Biochemist: The target is a TNase-like domain-containing protein.

Target sequence: MTLNNKLYIFKARVLRVIDGDTLEMRIDLGFHTHTVRKVRLLGVDTPERGQVNYNEAKAFTTGTVLGKDVYVQTYQADAFGRYLADVWYQEGDNEFRLSHELSNRGLVKQGSKWNEEDE

Starting binder sequence: SREEIRRAIEELAREIRGDRRAVEVMRRFARAGRFNADLAIEAMEVLFESGLSRAFEVFRRLVRELINNPEFRELFREVFRRQ

Predicted structure:
């Protein structure tokens, strides 16, 4: 049971920020093996293009993680090859969950069920 | 603080001085009438792609402060107007 909570956690480098909740990253699978995948943040839904704060959410995510080494825990993939994921980054001695930081700053769509964390 | 933000902006200006593309995008960002997230994204991408690593690190932190406190934009305009 405790080991299942630790599965599919990888080091990764954020290569591109597609929007506030969608990243492209190079994921280190170990054994000198890497894959480039799009991930979609679990538990948040940032604004769509044309909606209020779309660029602000994208600017926050870009400024926070672009080019950084992060930890990603992946879950299932969607039909487009994006993986639902949690992303954790470090600043100084502290670790932050990206979805939580977006939510705390109100950089999410109003009323979306996707903004609910871990039910 | 305001003074720490000014020092960071001045450091950013020094770090990009030799790169015309970076200077131009930063001036466009600074001249915008209010915080312009599109220009902030463009500027961050220019700095990242150009390998201006210190400038990128400074600016990414400033963007997060400006999202939360858009009044710091006047400091940005002041530094980038002076040349």
């Amino acid at each position: 049971m405790t080991l299942n909570n630790k599965l599919y956690i990888f080091k990764a480098r954020v290569l591109r920020v597609i929007d506030g909740d969608t990243l492209e990253m190079r994921i280190d699978l170990g054994f000198h093996t890497h894959t480039v995948r799009k991930v979609r943040l679990l538990g948040v839904d940032t604004p769509e293009r044309g909606q209020v704060n779309y660029n602000e959410a994208k600017a926050f995510t870009t400024g926070t993680v672009l080019g950084k080494d992060v930890y990603v825990q992946t879950y299932q993939a969607d039909a487009f090859g994006r993986y639902l994921a949690d992303v954790w980054y470090q600043e100084g001695d502290n670790e932050f969950r990206l979805s939580h930081e977006l939510s705390n700053r109100g950089l999410v769509k109003q009323g979306s069920k996707w903004n609910e964390e871990d039910e | 603080s305001r003074e720490e933000i000014r020092r960071a902006i001045e450091e950013l200006a020094r770090e990009i001085r030799g790169d015309r593309r970076a200077v131009e995008v930063m001036r466009r960002f600074a001249r915008a009438g209010r915080f312009n997230a599109d220009l902030a994204i463009e500027a961050m991408e220019v700095l990242f792609e150009s390998g201006l690593s210190r400038a990128f690190e400074v600016f990414r932190r400033l963007v997060r402060e400006l999202i939360n406190n858009p009044e710091f934009r006047e400091l940005f305009r002041e530094v980038f107007r002076r040349q």

Structural biologist: All structures and outcomes here are predicted rather than measured, so real binding may differ.

Biochemist: Does R64Q make this a better binder?

Structural biologist: No, it is predicted to make a far worse one. Arg64, on binder helix 4, lies against the target's Phe60 and forms a salt bridge with its Glu91, despite the nearby positive charge of target Arg105. Glutamine is shorter and neutral, so it cannot supply that bridge. The mutant has no reliable placement on the target, and the starting sequence remains the working design.

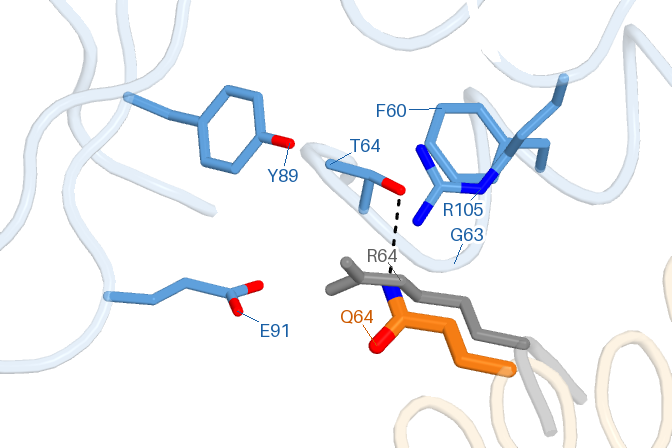
R64Q, with the old side chain in gray, the new one in orange and target residues, including Phe60, Glu91 and Arg105, in blue. Dashes in these pictures mark polar contacts in a single prediction; the text follows the consensus of the predictions, so the two can differ.

Biochemist: Is R64Y an upgrade?

Structural biologist: No, a large predicted downgrade. A tyrosine ring might in principle stack with the target's Phe60, but again no trustworthy bound arrangement emerges. Both substitutions remove the positive charge facing target Glu91, which suggests that this pairing matters.

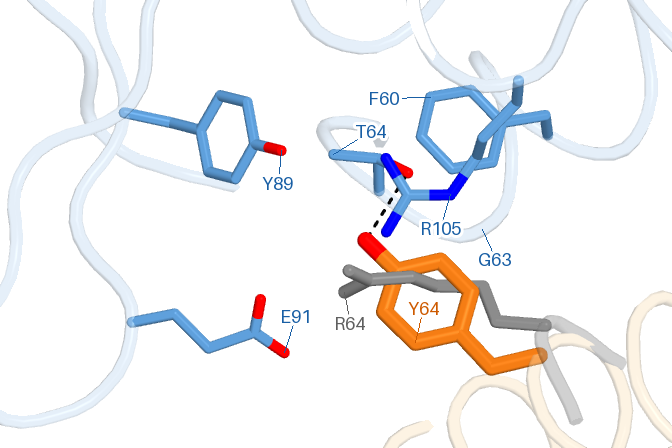
R64Y, shown with target Phe60, Glu91 and Arg105.

Biochemist: Is the D38E mutant predicted to be the better binder here?

Structural biologist: Yes, predicted better. On binder helix 3, Asp38 only grazes the target's Asn55, and glutamate does the same, so its own contacts don't explain the gain. Glutamate generally suits a helix better than aspartate, which may help. D38E enters the working design.

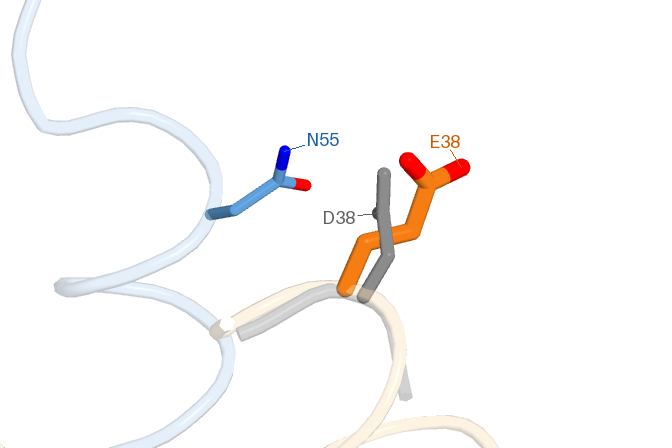
D38E, shown with target Asn55.

Biochemist: With Glu38 in the binder, how would you characterise the impact of R64Q on the bound state?

Structural biologist: The modelled bound state is destabilised. In the working design, Arg64 now rests against target Phe60, Gly63 and Thr64, hydrogen-bonds to that threonine and keeps the bridge to Glu91. Glutamine merely brushes Phe60, so the arginine appears to offer reach as well as charge.

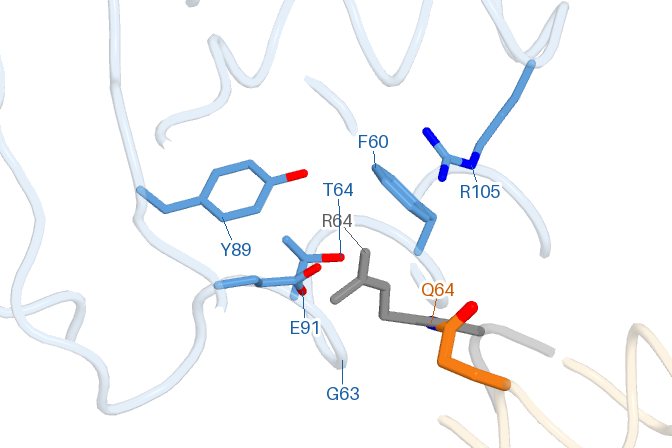
R64Q, shown with target Phe60, Gly63, Thr64 and Glu91.

Biochemist: Give a verdict on F48Q: tighter, looser or the same binding?

Structural biologist: Looser, by prediction. Phe48, on binder helix 3, covers the target's loop residue Leu66 and the adjacent Gly67. Glutamine keeps the leucine contact but loses the glycine. A flexible amide probably covers this patch less well than a flat ring.

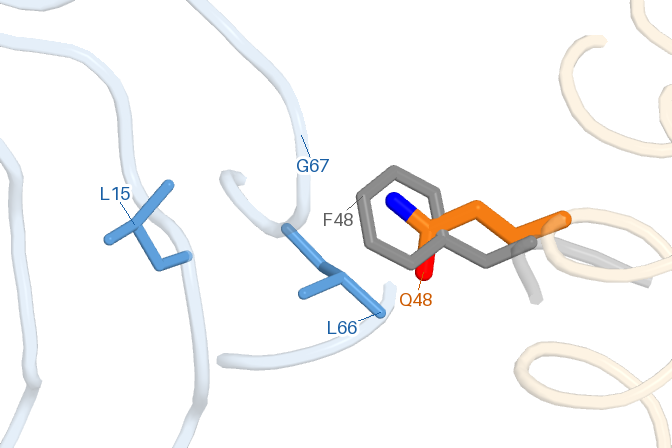
F48Q, shown with target Leu15, Leu66 and Gly67.

Biochemist: Does F48D make this a better binder?

Structural biologist: No, a far worse one in the prediction. Aspartate holds no lasting contact with the target, giving up Leu66 and Gly67, and the binder's Ile41 also loses touch with target Asn55. A short, charged side chain is costly to strip of water, which likely makes it a poor neighbour for leucine.

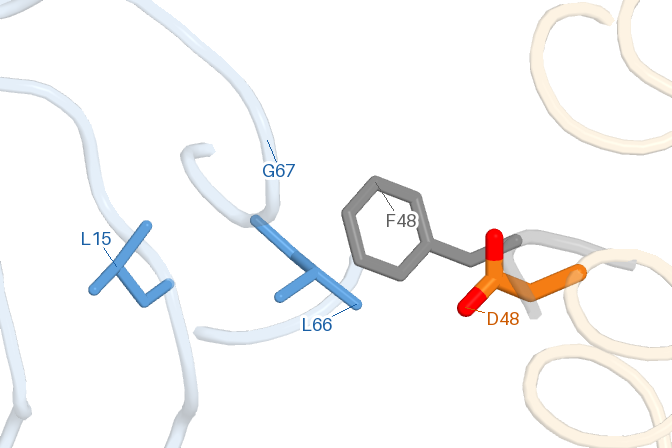
F48D, shown with target Leu15, Leu66 and Gly67.

Biochemist: Is A37N an upgrade?

Structural biologist: No, a predicted downgrade. Ala37, on binder helix 3, sits against Asn55 and Glu56 of a target helix. Asparagine keeps both and also reaches target Ala59, so lost contact is not the explanation. It may crowd the space between the helices, and it is a poorer helix former than alanine.

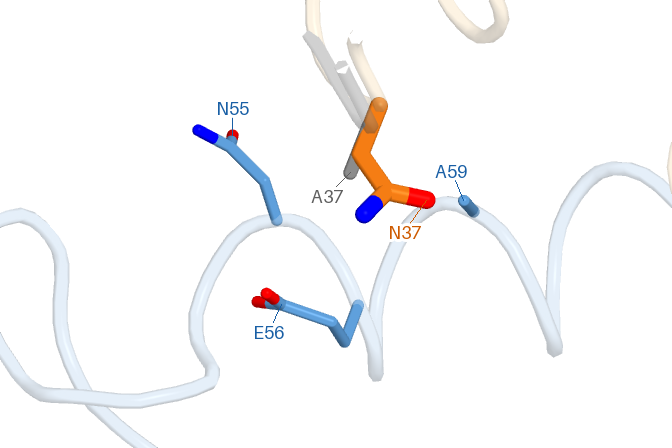
A37N, shown with target Asn55, Glu56 and Ala59.

Biochemist: Is the F48N mutant predicted to be the better binder?

Structural biologist: No, predicted worse. Like glutamine, asparagine touches target Leu66 but gives up the ring's contact with Gly67. The setback is smaller than with the similarly sized aspartate, which suggests that negative charge carries its own penalty here.

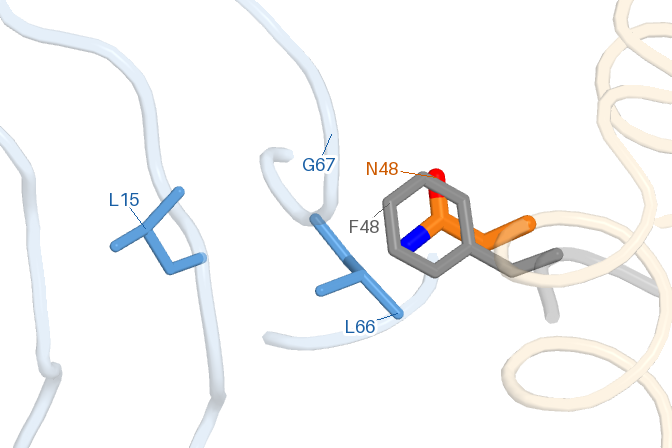
F48N, shown with target Leu15, Leu66 and Gly67.

Biochemist: How does M44L affect the bound state?

Structural biologist: It is predicted to destabilise it. Met44, on binder helix 3, stretches across the target helix at Ala59, Thr62 and Gly63. Leucine retains Thr62 and Gly63 but misses Ala59. Methionine's flexible, unbranched chain probably follows this surface of small residues more closely.

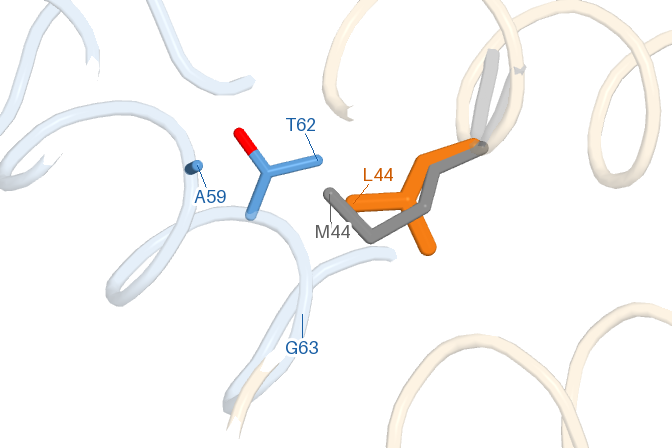
M44L, shown with target Ala59, Thr62 and Gly63.

Biochemist: Your verdict on R64H: tighter, looser or the same?

Structural biologist: Binding is expected to be looser. Histidine still leans on target Phe60, but the contacts with Gly63 and Thr64 go, along with the salt bridge to Glu91. It is shorter than arginine and mostly uncharged at neutral pH, and touching Phe60 alone seems insufficient.

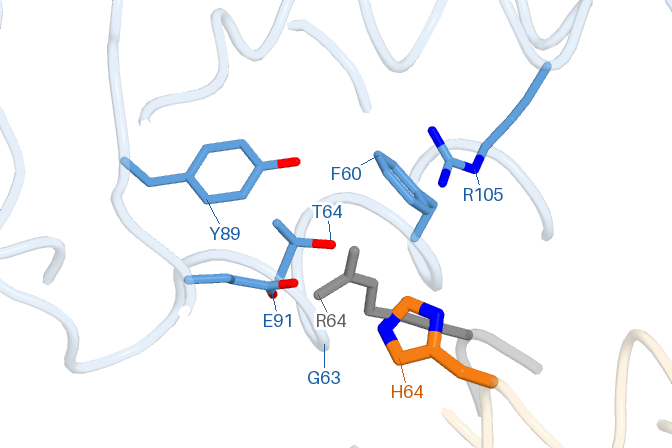
R64H, shown with target Phe60, Gly63, Thr64 and Glu91.

Biochemist: Does A37V make this a better binder?

Structural biologist: No, it is predicted to make a worse one. Valine meets target Asn55 and Glu56 just as alanine does, while elsewhere the binder's Arg60 loses its hydrogen bond to the backbone of target Leu66. Extra bulk may shift how the binder sits, and valine, like asparagine, is less comfortable in a helix than alanine.

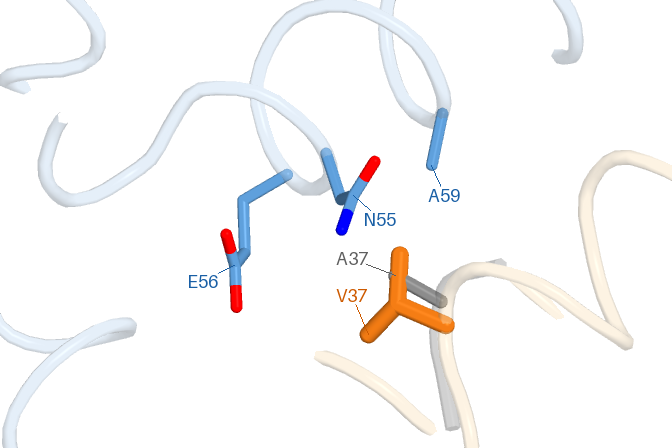
A37V, shown with target Asn55, Glu56 and Ala59.

Biochemist: Is F48H an upgrade?

Structural biologist: Yes, a predicted upgrade. Histidine keeps target Leu66 and loses Gly67. Elsewhere, the binder's Glu57 gains a salt bridge with target Lys68, while the binder's Arg60 loses its hydrogen bond to the Leu66 backbone. Perhaps histidine preserves a flat ring against the leucine while allowing the new bridge. This also suggests that losing Gly67 cannot alone explain the glutamine and asparagine results, nor losing that hydrogen bond the A37V result. F48H joins D38E in the working design.

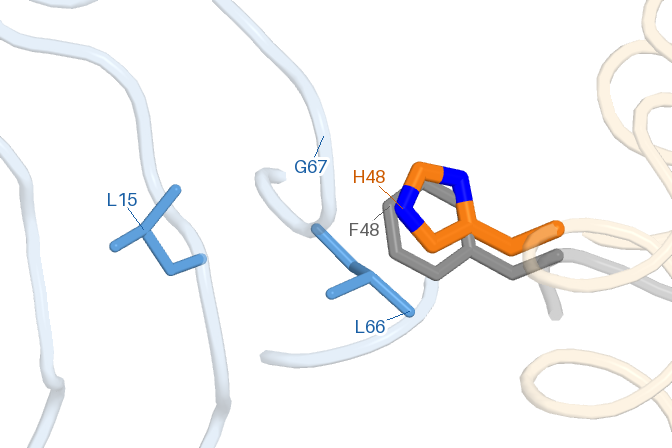
F48H, shown with target Leu15, Leu66 and Gly67.

Biochemist: Is the I41V mutant predicted to be the better binder?

Structural biologist: No, predicted worse. In the working design, Ile41 on helix 3 nestles against target Lys58 and Ala59. Valine has the same partners, so the contacts give no clear reason. Being a carbon smaller, it may fill the space less completely.

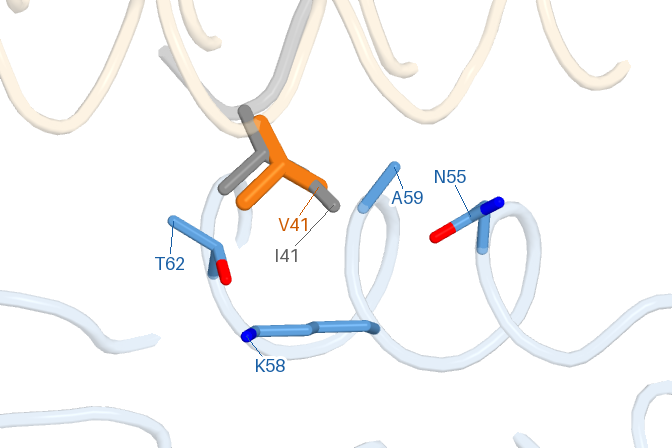
I41V, shown with target Asn55, Lys58, Ala59 and Thr62.

Biochemist: What does I41A do to the bound state?

Structural biologist: The modelled bound state is strongly destabilised. Alanine removes most of the side chain that meets target Lys58 and Ala59, and the binder can no longer be placed with confidence. Together with valine, this points to a need for hydrophobic volume here.

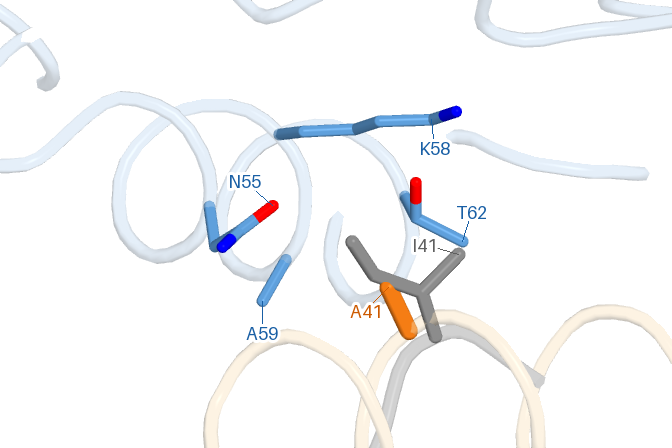
I41A, shown with target Asn55, Lys58, Ala59 and Thr62.

Biochemist: Give a verdict on I41L: tighter, looser or the same?

Structural biologist: Much looser, as computed. Leucine keeps target Lys58 and Ala59 and adds Asn55, but farther along the binder, Met44 loses target Gly63 and His48 loses target Leu66. The binder's Arg64 also moves away from target Arg105, though any relief of repulsion fails to compensate. Leucine matches isoleucine in size, so its different branching probably disturbs the seating of helix 3.

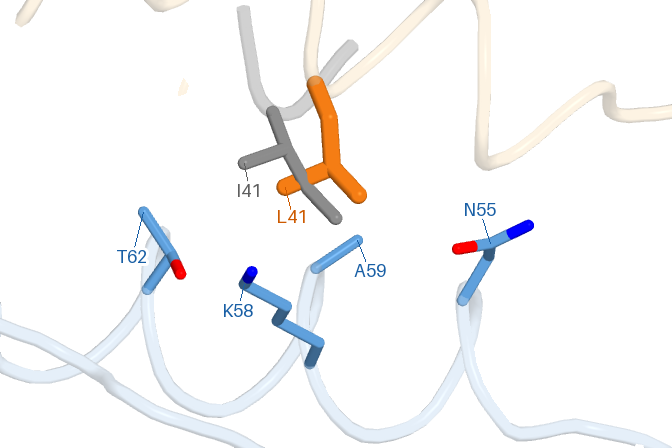
I41L, shown with target Asn55, Lys58, Ala59 and Thr62.

Biochemist: Does I67L make this a better binder?

Structural biologist: Yes, it is predicted to. Ile67, on binder helix 4, contacts target Ala59 and Phe60. Leucine holds both and extends to Glu56. Branching farther from the backbone may fit this spot better, and leucine also favours helices. I67L is carried into the working design.

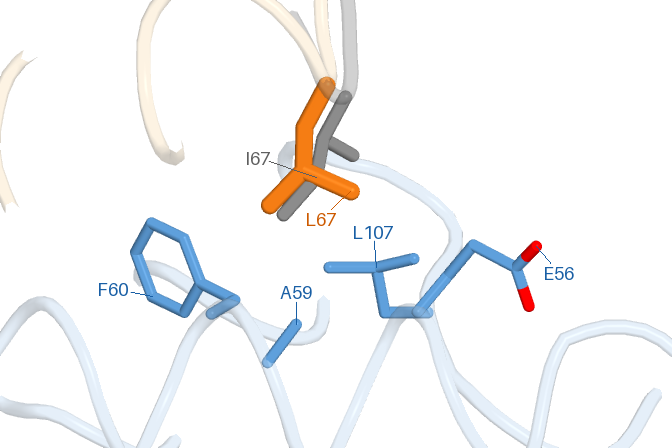
I67L, shown with target Glu56, Ala59, Phe60 and Leu107.

Biochemist: Is E38Q an upgrade?

Structural biologist: No, more of a sidegrade in the prediction. Glutamine, like glutamate, only skims target Asn55. The negative charge at binder position 38 therefore seems unimportant, consistent with the earlier gain coming from length or helix preference. The working design keeps Glu38.

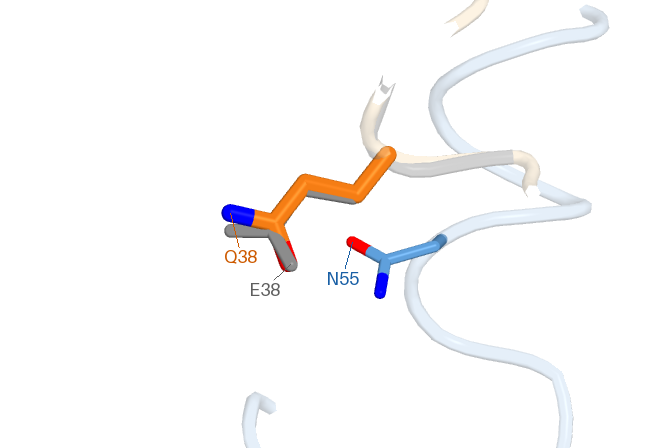
E38Q, shown with target Asn55.

Biochemist: Which design comes out best overall?

Structural biologist: The one carrying D38E, F48H and I67L. It is predicted to be a far better binder than the starting design, and its interface is modelled with confidence.

Final binder sequence: SREEIRRAIEELAREIRGDRRAVEVMRRFARAGRFNAELAIEAMEVLHESGLSRAFEVFRRLVRELLNNPEFRELFREVFRRQ

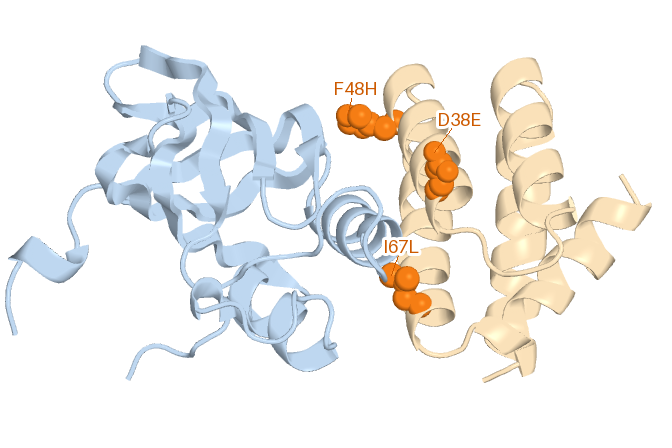
The final complex, with the target in pale blue, the binder in pale orange and the side chains changed by D38E, F48H and I67L as orange spheres.

Biochemist: So what does this target want from a binder?

Structural biologist: The predictions favour binder helices 3 and 4 fitted closely over the target's stretch from Asn55 to Lys68. On helix 3, they prefer a small alanine at position 37 against target Asn55 and Glu56, isoleucine at 41 against Asn55, Lys58 and Ala59, and flexible methionine at 44 across Ala59, Thr62 and Gly63. Position 48 does best with a ring beside target Leu66, histidine ahead of phenylalanine. At the peripheral position 38, glutamate beats aspartate, and glutamine serves about as well as glutamate.

On helix 4, they favour leucine at 67 against target Glu56, Ala59 and Phe60, and a long, positive arginine at 64 that lies along Phe60 and pairs with Glu91. The binder's Phe56 also contacts target Leu66, its Glu57 pairs with target Lys68, and its Arg60 hydrogen-bonds to the backbone of target Gly63, though no substitution tests those binder positions.

The predictions argue most strongly against alanine or leucine at binder position 41, aspartate at 48 and replacing Arg64. They also disfavour asparagine or valine at 37, valine at 41, leucine at 44 and amides at 48. Shape appears to count alongside chemistry, since the same isoleucine-to-leucine substitution is favoured at 67 and heavily penalised at 41.